# Mutations in a nanobody designed against Immunity protein 53

The target is Immunity protein 53, from Bacteroidota: MEILDWIQNWFKDNCDGDWEQGEGIQITTLENPGWEIEIDISNTSIANITIDGILNEKSKKDWYGVKIENQRFTASGDAGKLKFLLELFREMIEKIEN

The starting nanobody, numbered sequentially rather than by an antibody scheme, is: EVQLQASGGGLVQAGGSLRLSCAASGSFLSLVAMAWYRQSPGKERELVAKSKGDDSEEADSVKGRFTISNDAAKNTVDLQMNSLKPEDTAVYYCNAQDEYAILDPLINIHVWGQGTQVTVSS

A model of the two together, with the target as the first chain:
Amino acid sequence: MEILDWIQNWFKDNCDGDWEQGEGIQITTLENPGWEIEIDISNTSIANITIDGILNEKSKKDWYGVKIENQRFTASGDAGKLKFLLELFREMIEKIEN
Amino acid sequence: EVQLQASGGGLVQAGGSLRLSCAASGSFLSLVAMAWYRQSPGKERELVAKSKGDDSEEADSVKGRFTISNDAAKNTVDLQMNSLKPEDTAVYYCNAQDEYAILDPLINIHVWGQGTQVTVSS
């Protein structure tokens, strides 16, 4: 399944009348340049998970970071990483659920 | 999905003992470290004891008083707490840790159980 279809379906499946009225999924640009993805994981299958923050930086044009704290998935990366960051979230959801 | 259920807390007098138990469901816990953390009001969650394989690690503040043990057949980790002091009062959280490679360096994933209150009266 293509990542855009996957994230759309995941969002649909998490809508329960309350969750989607919060912060949901936020995708923004960074000054680096880069991308940041923030996903509210409260009331999800991974609500009880945390991840120690990491930063992997090979160069100014090849970097990403991820953490989970306070029931919020936060991932950021360079301008070419948008798809990669969404795939990272998908991999974590699929690994933990199965 | 992986879930951790902590139990065994309660009220006890200083000098007393309690045994906390954590039951895990899910496929990866037999391959990871398990630990107990605690959190007092207004403080950050701190490591109390950790079991990984045959090794154990205890915080300096509880060395000689607390013992962590695991039972892989039952997927449980227990914390035996002896010689309890009022400063041990906290919510205790069971934790399972997996090191997980995803495209790049290993990521430490923590699964948290619901807390169990321990109160030590003077």

All structures and binding outcomes here are computer predictions, not measurements.

1. The first variant makes Y100W and N108M in the binder's CDR3 loop, where Y100 rests against target K95 and N108 grazes target T50, I51 and D52. Following these mutations, the binder is predicted to bind much more tightly, and it becomes the reference. W100 spreads across target L88, E91, M92 and K95, while M108 stays peripheral and binder H110 loses a hydrogen bond to target D52. The larger ring probably buries more helix surface, though neither mutation is tested alone.

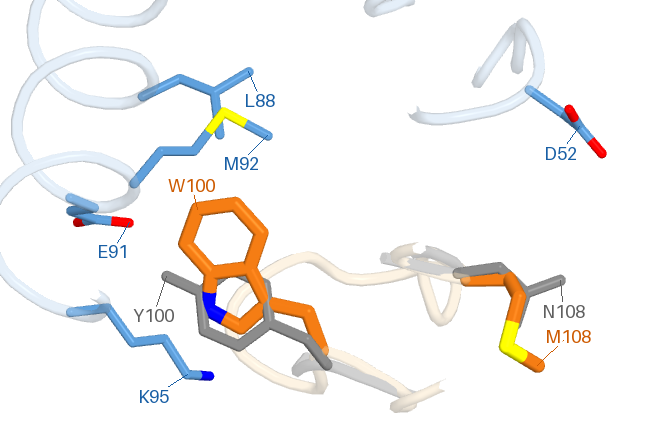
Y100W and N108M near target D52, L88, E91, M92 and K95, with old side chains gray, new ones orange and target residues blue. In every panel, a dashed line is a polar contact in that particular model; some don't hold up in repeat predictions, and the text doesn't count them.

2. L29S in CDR1 removes a leucine lying against target K95, and I102L in CDR3 replaces an isoleucine that skims target E91. Carrying both, the binder is essentially unchanged in predicted binding, so the reference stands. L102 sits closer against target E91 while S29 hardly reaches target K95, so small effects may cancel.

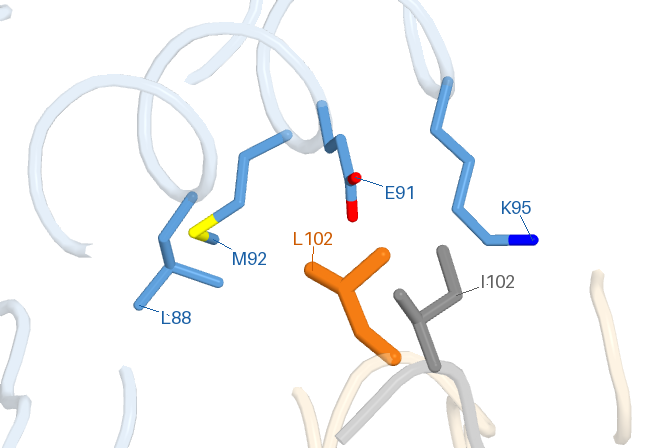
I102L beside target L88, E91, M92 and K95.

3. L29S is now paired with H110N in CDR3, where histidine forms a backbone-to-backbone hydrogen bond with target T50. This variant is likely on par with the reference and is not kept. S29 hydrogen-bonds to target K95, and N110 keeps the backbone bond while leaning on target T50. Main-chain pairing needs no particular side chain, which may explain the tolerance.

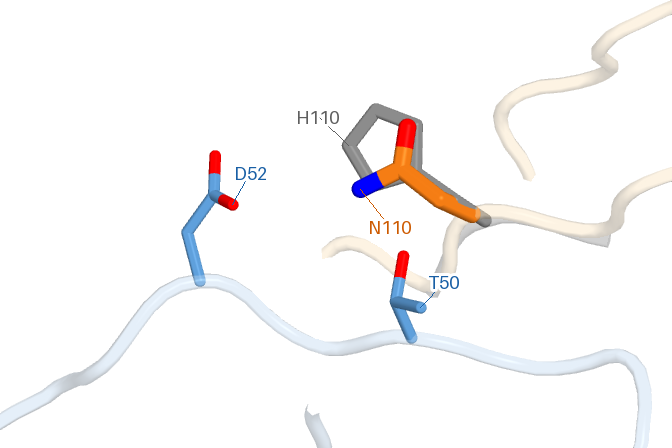
H110N beside target T50 and D52.

4. L29S next accompanies P105D in CDR3, replacing a proline that rests on target I54. With these mutations, the binder is expected to bind more tightly and becomes the reference. S29 again bonds to target K95, while D105 hydrogen-bonds to target N56 and Y64 and lies against the tyrosine. Since L29S brings no gain in earlier pairings, the aspartate's polar contacts are the likelier cause.

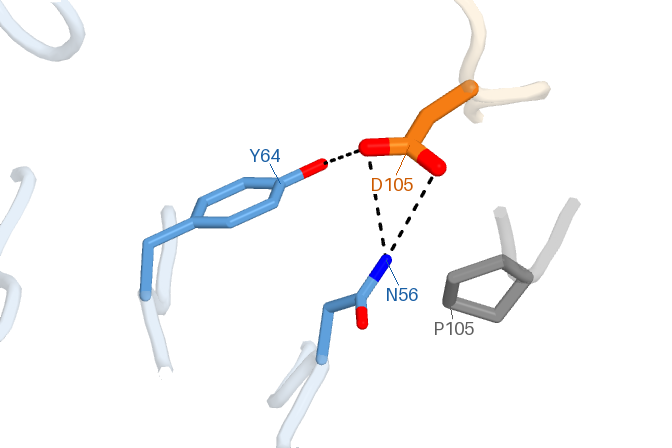
P105D beside target N56 and Y64, with the old binder laid onto the new pose.

5. L103V shortens a CDR3 residue that spans target F84, E87, L88 and E91, and M108E changes one that brushes target T50 and I51. The binder carrying them is impaired in predicted binding and is set aside. V103 retains only target F84, while E108 remains marginal. Valine is probably too short to cover this helix face, although the added charge may also matter.

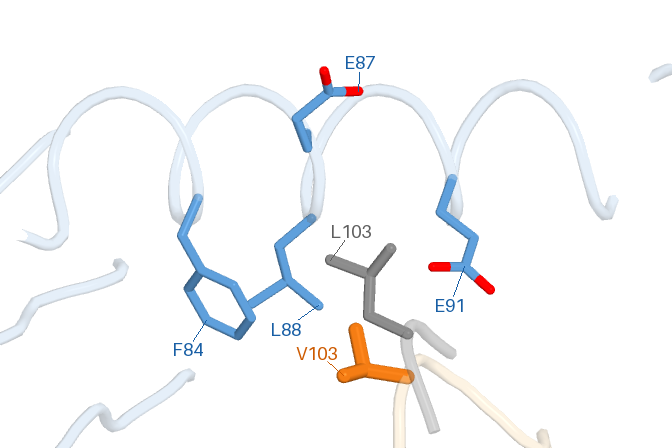
L103V beside target F84, E87, L88 and E91.

6. D105N neutralizes the aspartate bonded to target N56 and Y64, and I107V trims a CDR3 residue seated on target I51 and I54. The result is likely a poorer binder than the reference, which stays. N105 keeps its hydrogen bonds but loses its packing against target Y64, and V107 keeps the same partners. These modest contact changes do not identify the cause.

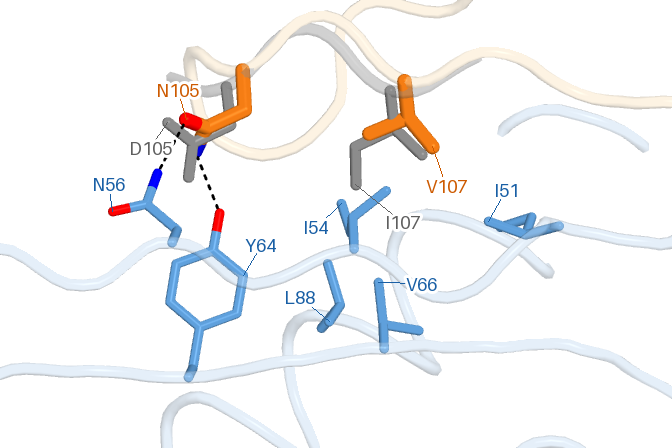
I107V and D105N among target I51, I54, N56, Y64, V66 and L88.

7. I102F replaces an isoleucine now nestled against target L88, E91 and M92, and H110N returns at the position paired with target T50. Following these mutations, the binder is predicted to bind less tightly, and both are dropped. F102 reaches target Y64 and F84 but leaves M92, while binder L103 loses target E87, L88 and E91. As H110N is tolerated in variant 3, the ring probably does the harm by displacing its neighbor.

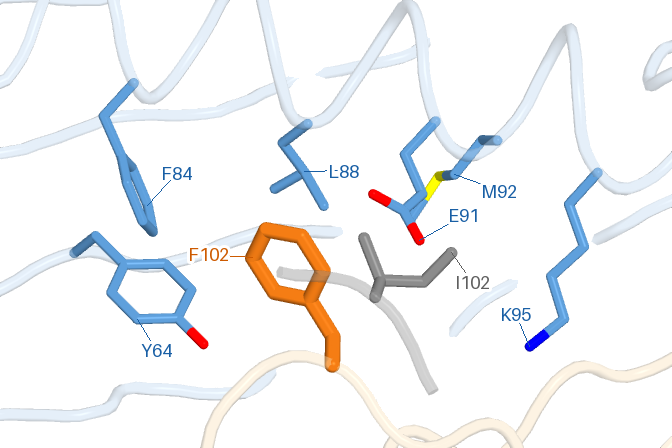
I102F among target Y64, F84, L88, E91, M92 and K95.

8. D105M removes the carboxylate bonded to target N56 and Y64, and H110Y changes the residue lying along target T50. Carrying these, the binder is about level with the reference in predicted binding and does not replace it. M105 rests on target Y64 without hydrogen bonds, and Y110 keeps only the backbone pairing. Nonpolar contact may compensate for the lost bonds.

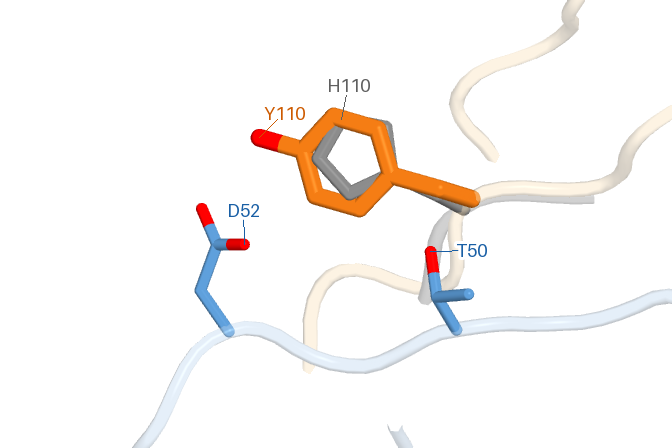
H110Y beside target T50 and D52.

9. S29T alters the serine bonded to target K95, L103D the leucine on the target helix from F84 to E91, and I109P a CDR3 isoleucine on target I49 and I51. This variant is likely a far poorer binder and is discarded. T29 loses steady contact, D103 holds only target F84, and P109 only target I51. New polar links from binder D104 to target N56 and K58 do not make up the loss. Plausibly, aspartate is repelled by target E87 and E91, and proline distorts the stretch that pairs with the target strand.

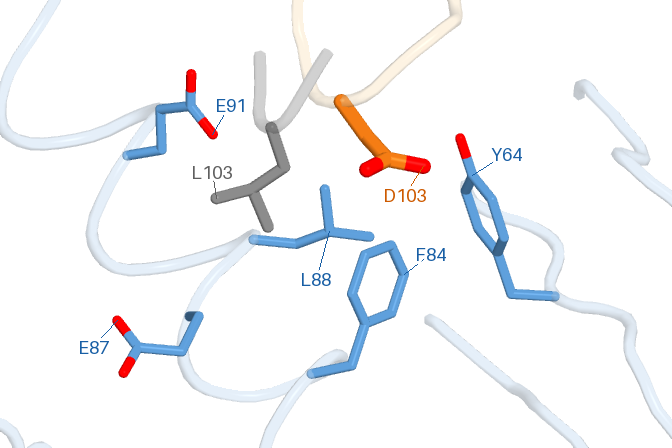
L103D among target Y64, F84, E87, L88 and E91.

10. W100M removes the ring that now covers target I49, M92, K95 and I96, and V111L enlarges a CDR3 residue just reaching target N48 and I49. The binder is expected to bind about as tightly as the reference, which is retained. M100 touches only target I96, but L111 takes up target I49, and the backbones of binder A101 and L103 bond to target K95 and E91, respectively. These gains may offset the missing ring.

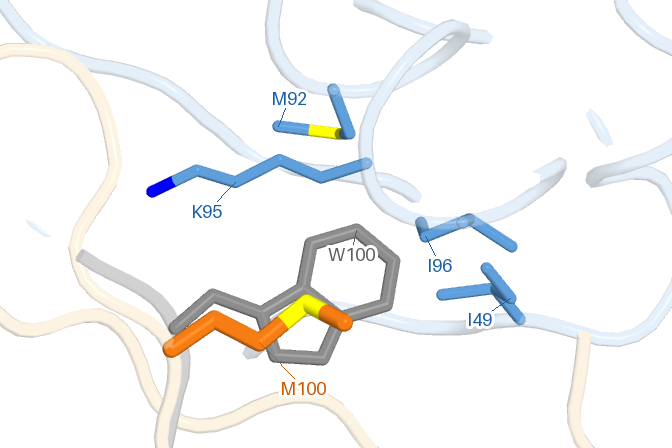
W100M beside target I49, M92, K95 and I96.

11. S29V removes the hydroxyl bonded to target K95, and I107P replaces the isoleucine on target I51 and I54. With both, predicted binding is roughly unchanged, and neither is kept. V29 makes no lasting contact, and P107 holds only target I54. The pose shifts, moving binder W100 onto target I51 and L88 and letting binder D98 form a salt bridge with target K95, so the tie probably reflects a different fit.

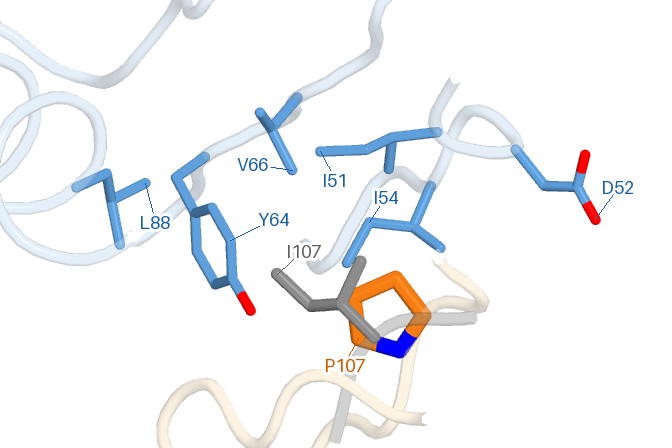
I107P among target I51, D52, I54, Y64, V66 and L88.

12. A101N changes a CDR3 alanine at the fringe of target K95. It comes with I102L, at the contact with target L88, E91 and M92, and I107L, at target I51 and I54. The variant is likely on par with the reference, which stands. N101 stays peripheral, L102 keeps the same partners, and L107 gives up target I51. Leucine apparently preserves enough nonpolar contact at both sites.

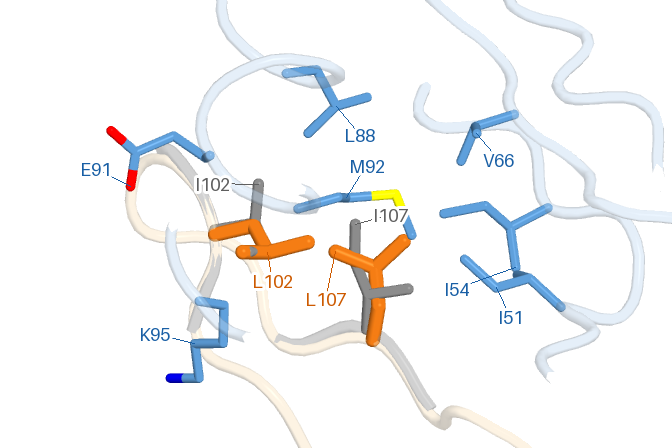
I102L and I107L among target I51, I54, V66, L88, E91, M92 and K95.

13. I102G deletes the side chain on target L88, E91 and M92, and D105Y replaces the partner of target N56 and Y64. Following these mutations, the binder is predicted to bind less tightly and is not kept. G102 has no stable contact, while Y105 swings over to target L88 and E91, hydrogen-bonding to the latter. The tyrosine seems to fill the vacancy only partly, while abandoning the aspartate's bonds.

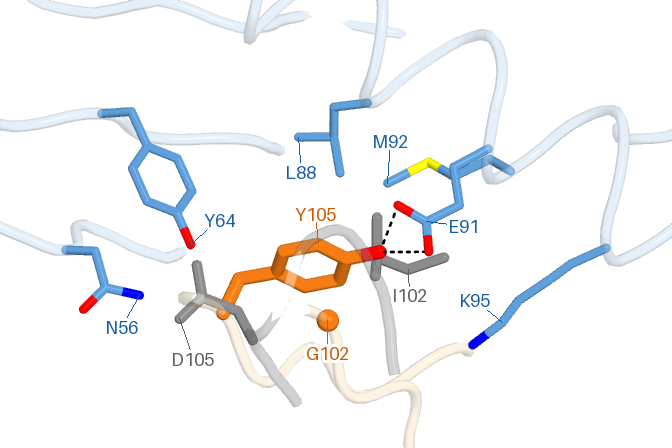
D105Y and I102G among target N56, Y64, L88, E91, M92 and K95.

14. I102Q puts a polar side chain at the contact with target L88, E91 and M92, while I107L recurs at target I51 and I54. Carrying them, the binder is impaired in modelled binding, so the reference stays. Q102 retains only target L88, and L107 only target I54. Because variant 12 tolerates I107L, the likelier cause is an amide poorly suited to this largely nonpolar patch.

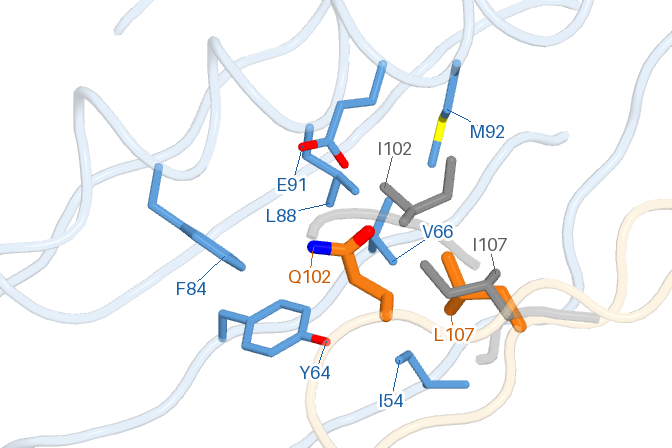
I102Q and I107L among target I54, Y64, V66, F84, L88, E91 and M92.

15. L103M changes the leucine across target F84, E87, L88 and E91, together with A101N near target K95 and H110N along target T50. This variant is likely a better binder and becomes the reference. M103 keeps the leucine's partners and adds a backbone hydrogen bond to target E91, while N101 remains marginal and N110 keeps the pairing. Flexible methionine may let the loop settle closer, but no variant isolates its effect.

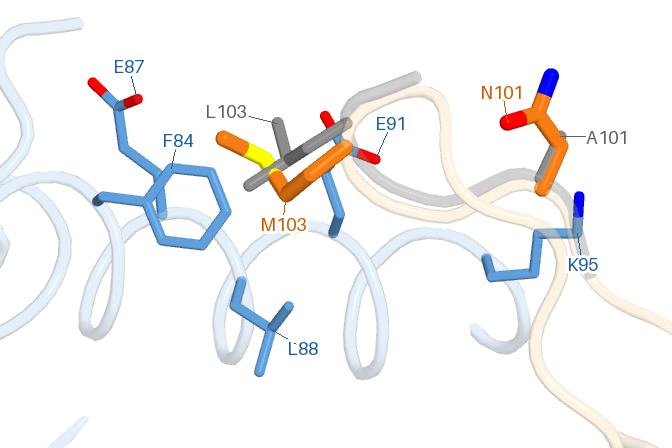
L103M and A101N beside target F84, E87, L88, E91 and K95.

16. D105Y again replaces the partner of target N56 and Y64, now with N110R at the position along target T50. With these mutations, the binder is expected to bind less tightly, and both are dropped. R110 gains a salt bridge with target D52, and Y105 lies against target Y64 and F84 without hydrogen bonds. Binder M103 loses its backbone bond to target E91, suggesting that the bulky ring unsettles the loop.

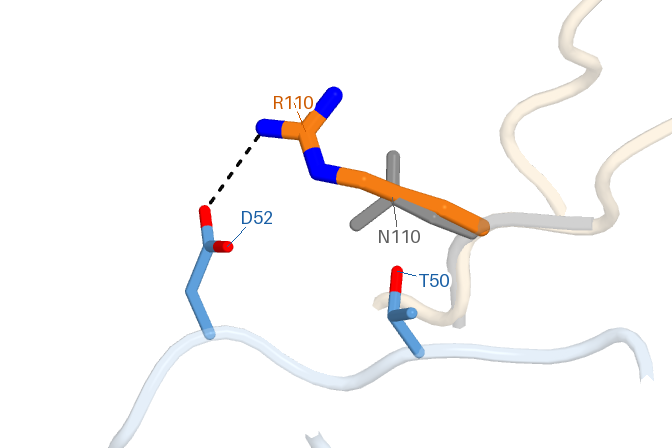
N110R beside target T50 and D52.

17. I102L and M103L alter the residues covering the target helix from F84 to M92, and I109V shortens the one on target I49 and I51. Carrying all three, the binder is little changed in predicted binding, and the reference stands. Each keeps its packing partners. The backbone bond to target E91 disappears, perhaps offset by binder E1 pairing with target I96 and binder V111 meeting target I49.

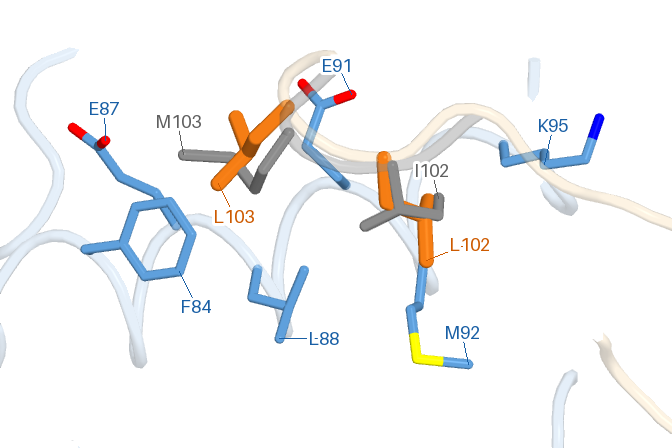
M103L and I102L beside target F84, E87, L88, E91, M92 and K95.

18. N101F enlarges a residue that grazes target E91 and K95, alongside I102L at target L88, E91 and M92. The variant is likely on par with the reference and is not adopted. L102 preserves its contacts and F101 only skims target E91, so the ring seems to find little surface to bury.

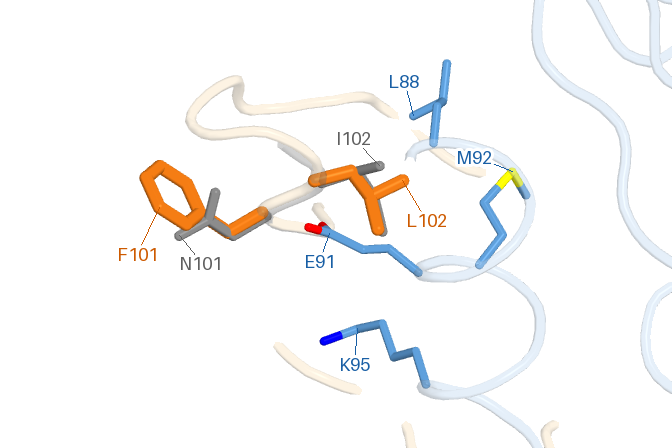
I102L and N101F beside target L88, E91, M92 and K95.

19. S29N changes a serine now only brushing target K95, again with I102L at target L88, E91 and M92. Following these mutations, the binder is predicted to bind about as tightly as the reference, which remains. N29 makes no steady contact and L102 mirrors isoleucine, suggesting that this CDR1 position contributes little.

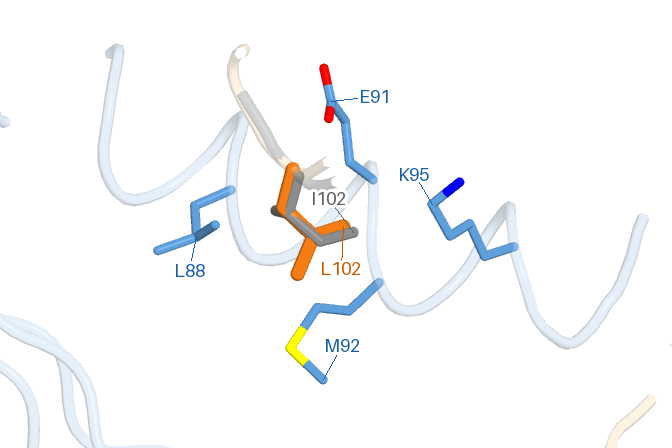
I102L beside target L88, E91, M92 and K95.

Variant 15 is the best design overall, carrying L29S, Y100W, A101N, L103M, P105D, N108M and H110N. It has a confidently modelled interface and is predicted to bind far better than the starting nanobody.

Its sequence is: EVQLQASGGGLVQAGGSLRLSCAASGSFSSLVAMAWYRQSPGKERELVAKSKGDDSEEADSVKGRFTISNDAAKNTVDLQMNSLKPEDTAVYYCNAQDEWNIMDDLIMINVWGQGTQVTVSS

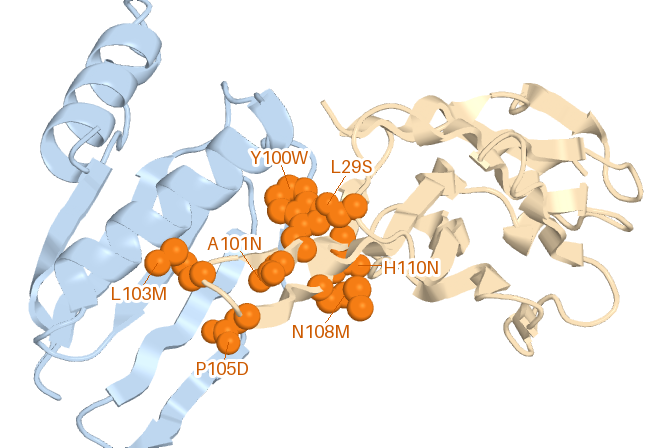
The final complex, with the target pale blue, the binder pale orange and side chains that differ from the start as orange spheres.

The predictions favor a CDR3 that covers the target's helix and neighboring strand with nonpolar side chains. On the helix, they favor tryptophan at binder position 100 over target M92, K95 and I96, isoleucine or leucine at 102 on target L88, E91 and M92, and methionine or leucine at 103 across target F84, E87, L88 and E91. Along the strand, binder I107 and I109 cover target I49, I51 and I54, with some room for substitution, while the backbones of binder N110 and framework W112 pair with target T50 and N48. Aspartate at binder position 105 suits target N56 and Y64, although methionine is tolerated in one pairing. Binder positions 29, 101 and 108 lie at the margin.

The predictions disfavor glycine, glutamine or phenylalanine at binder position 102, valine or aspartate at 103, tyrosine at 105 and possibly proline at 109, though each appears only alongside other mutations. A new salt bridge at the edge does not by itself improve predicted binding when central contacts are lost.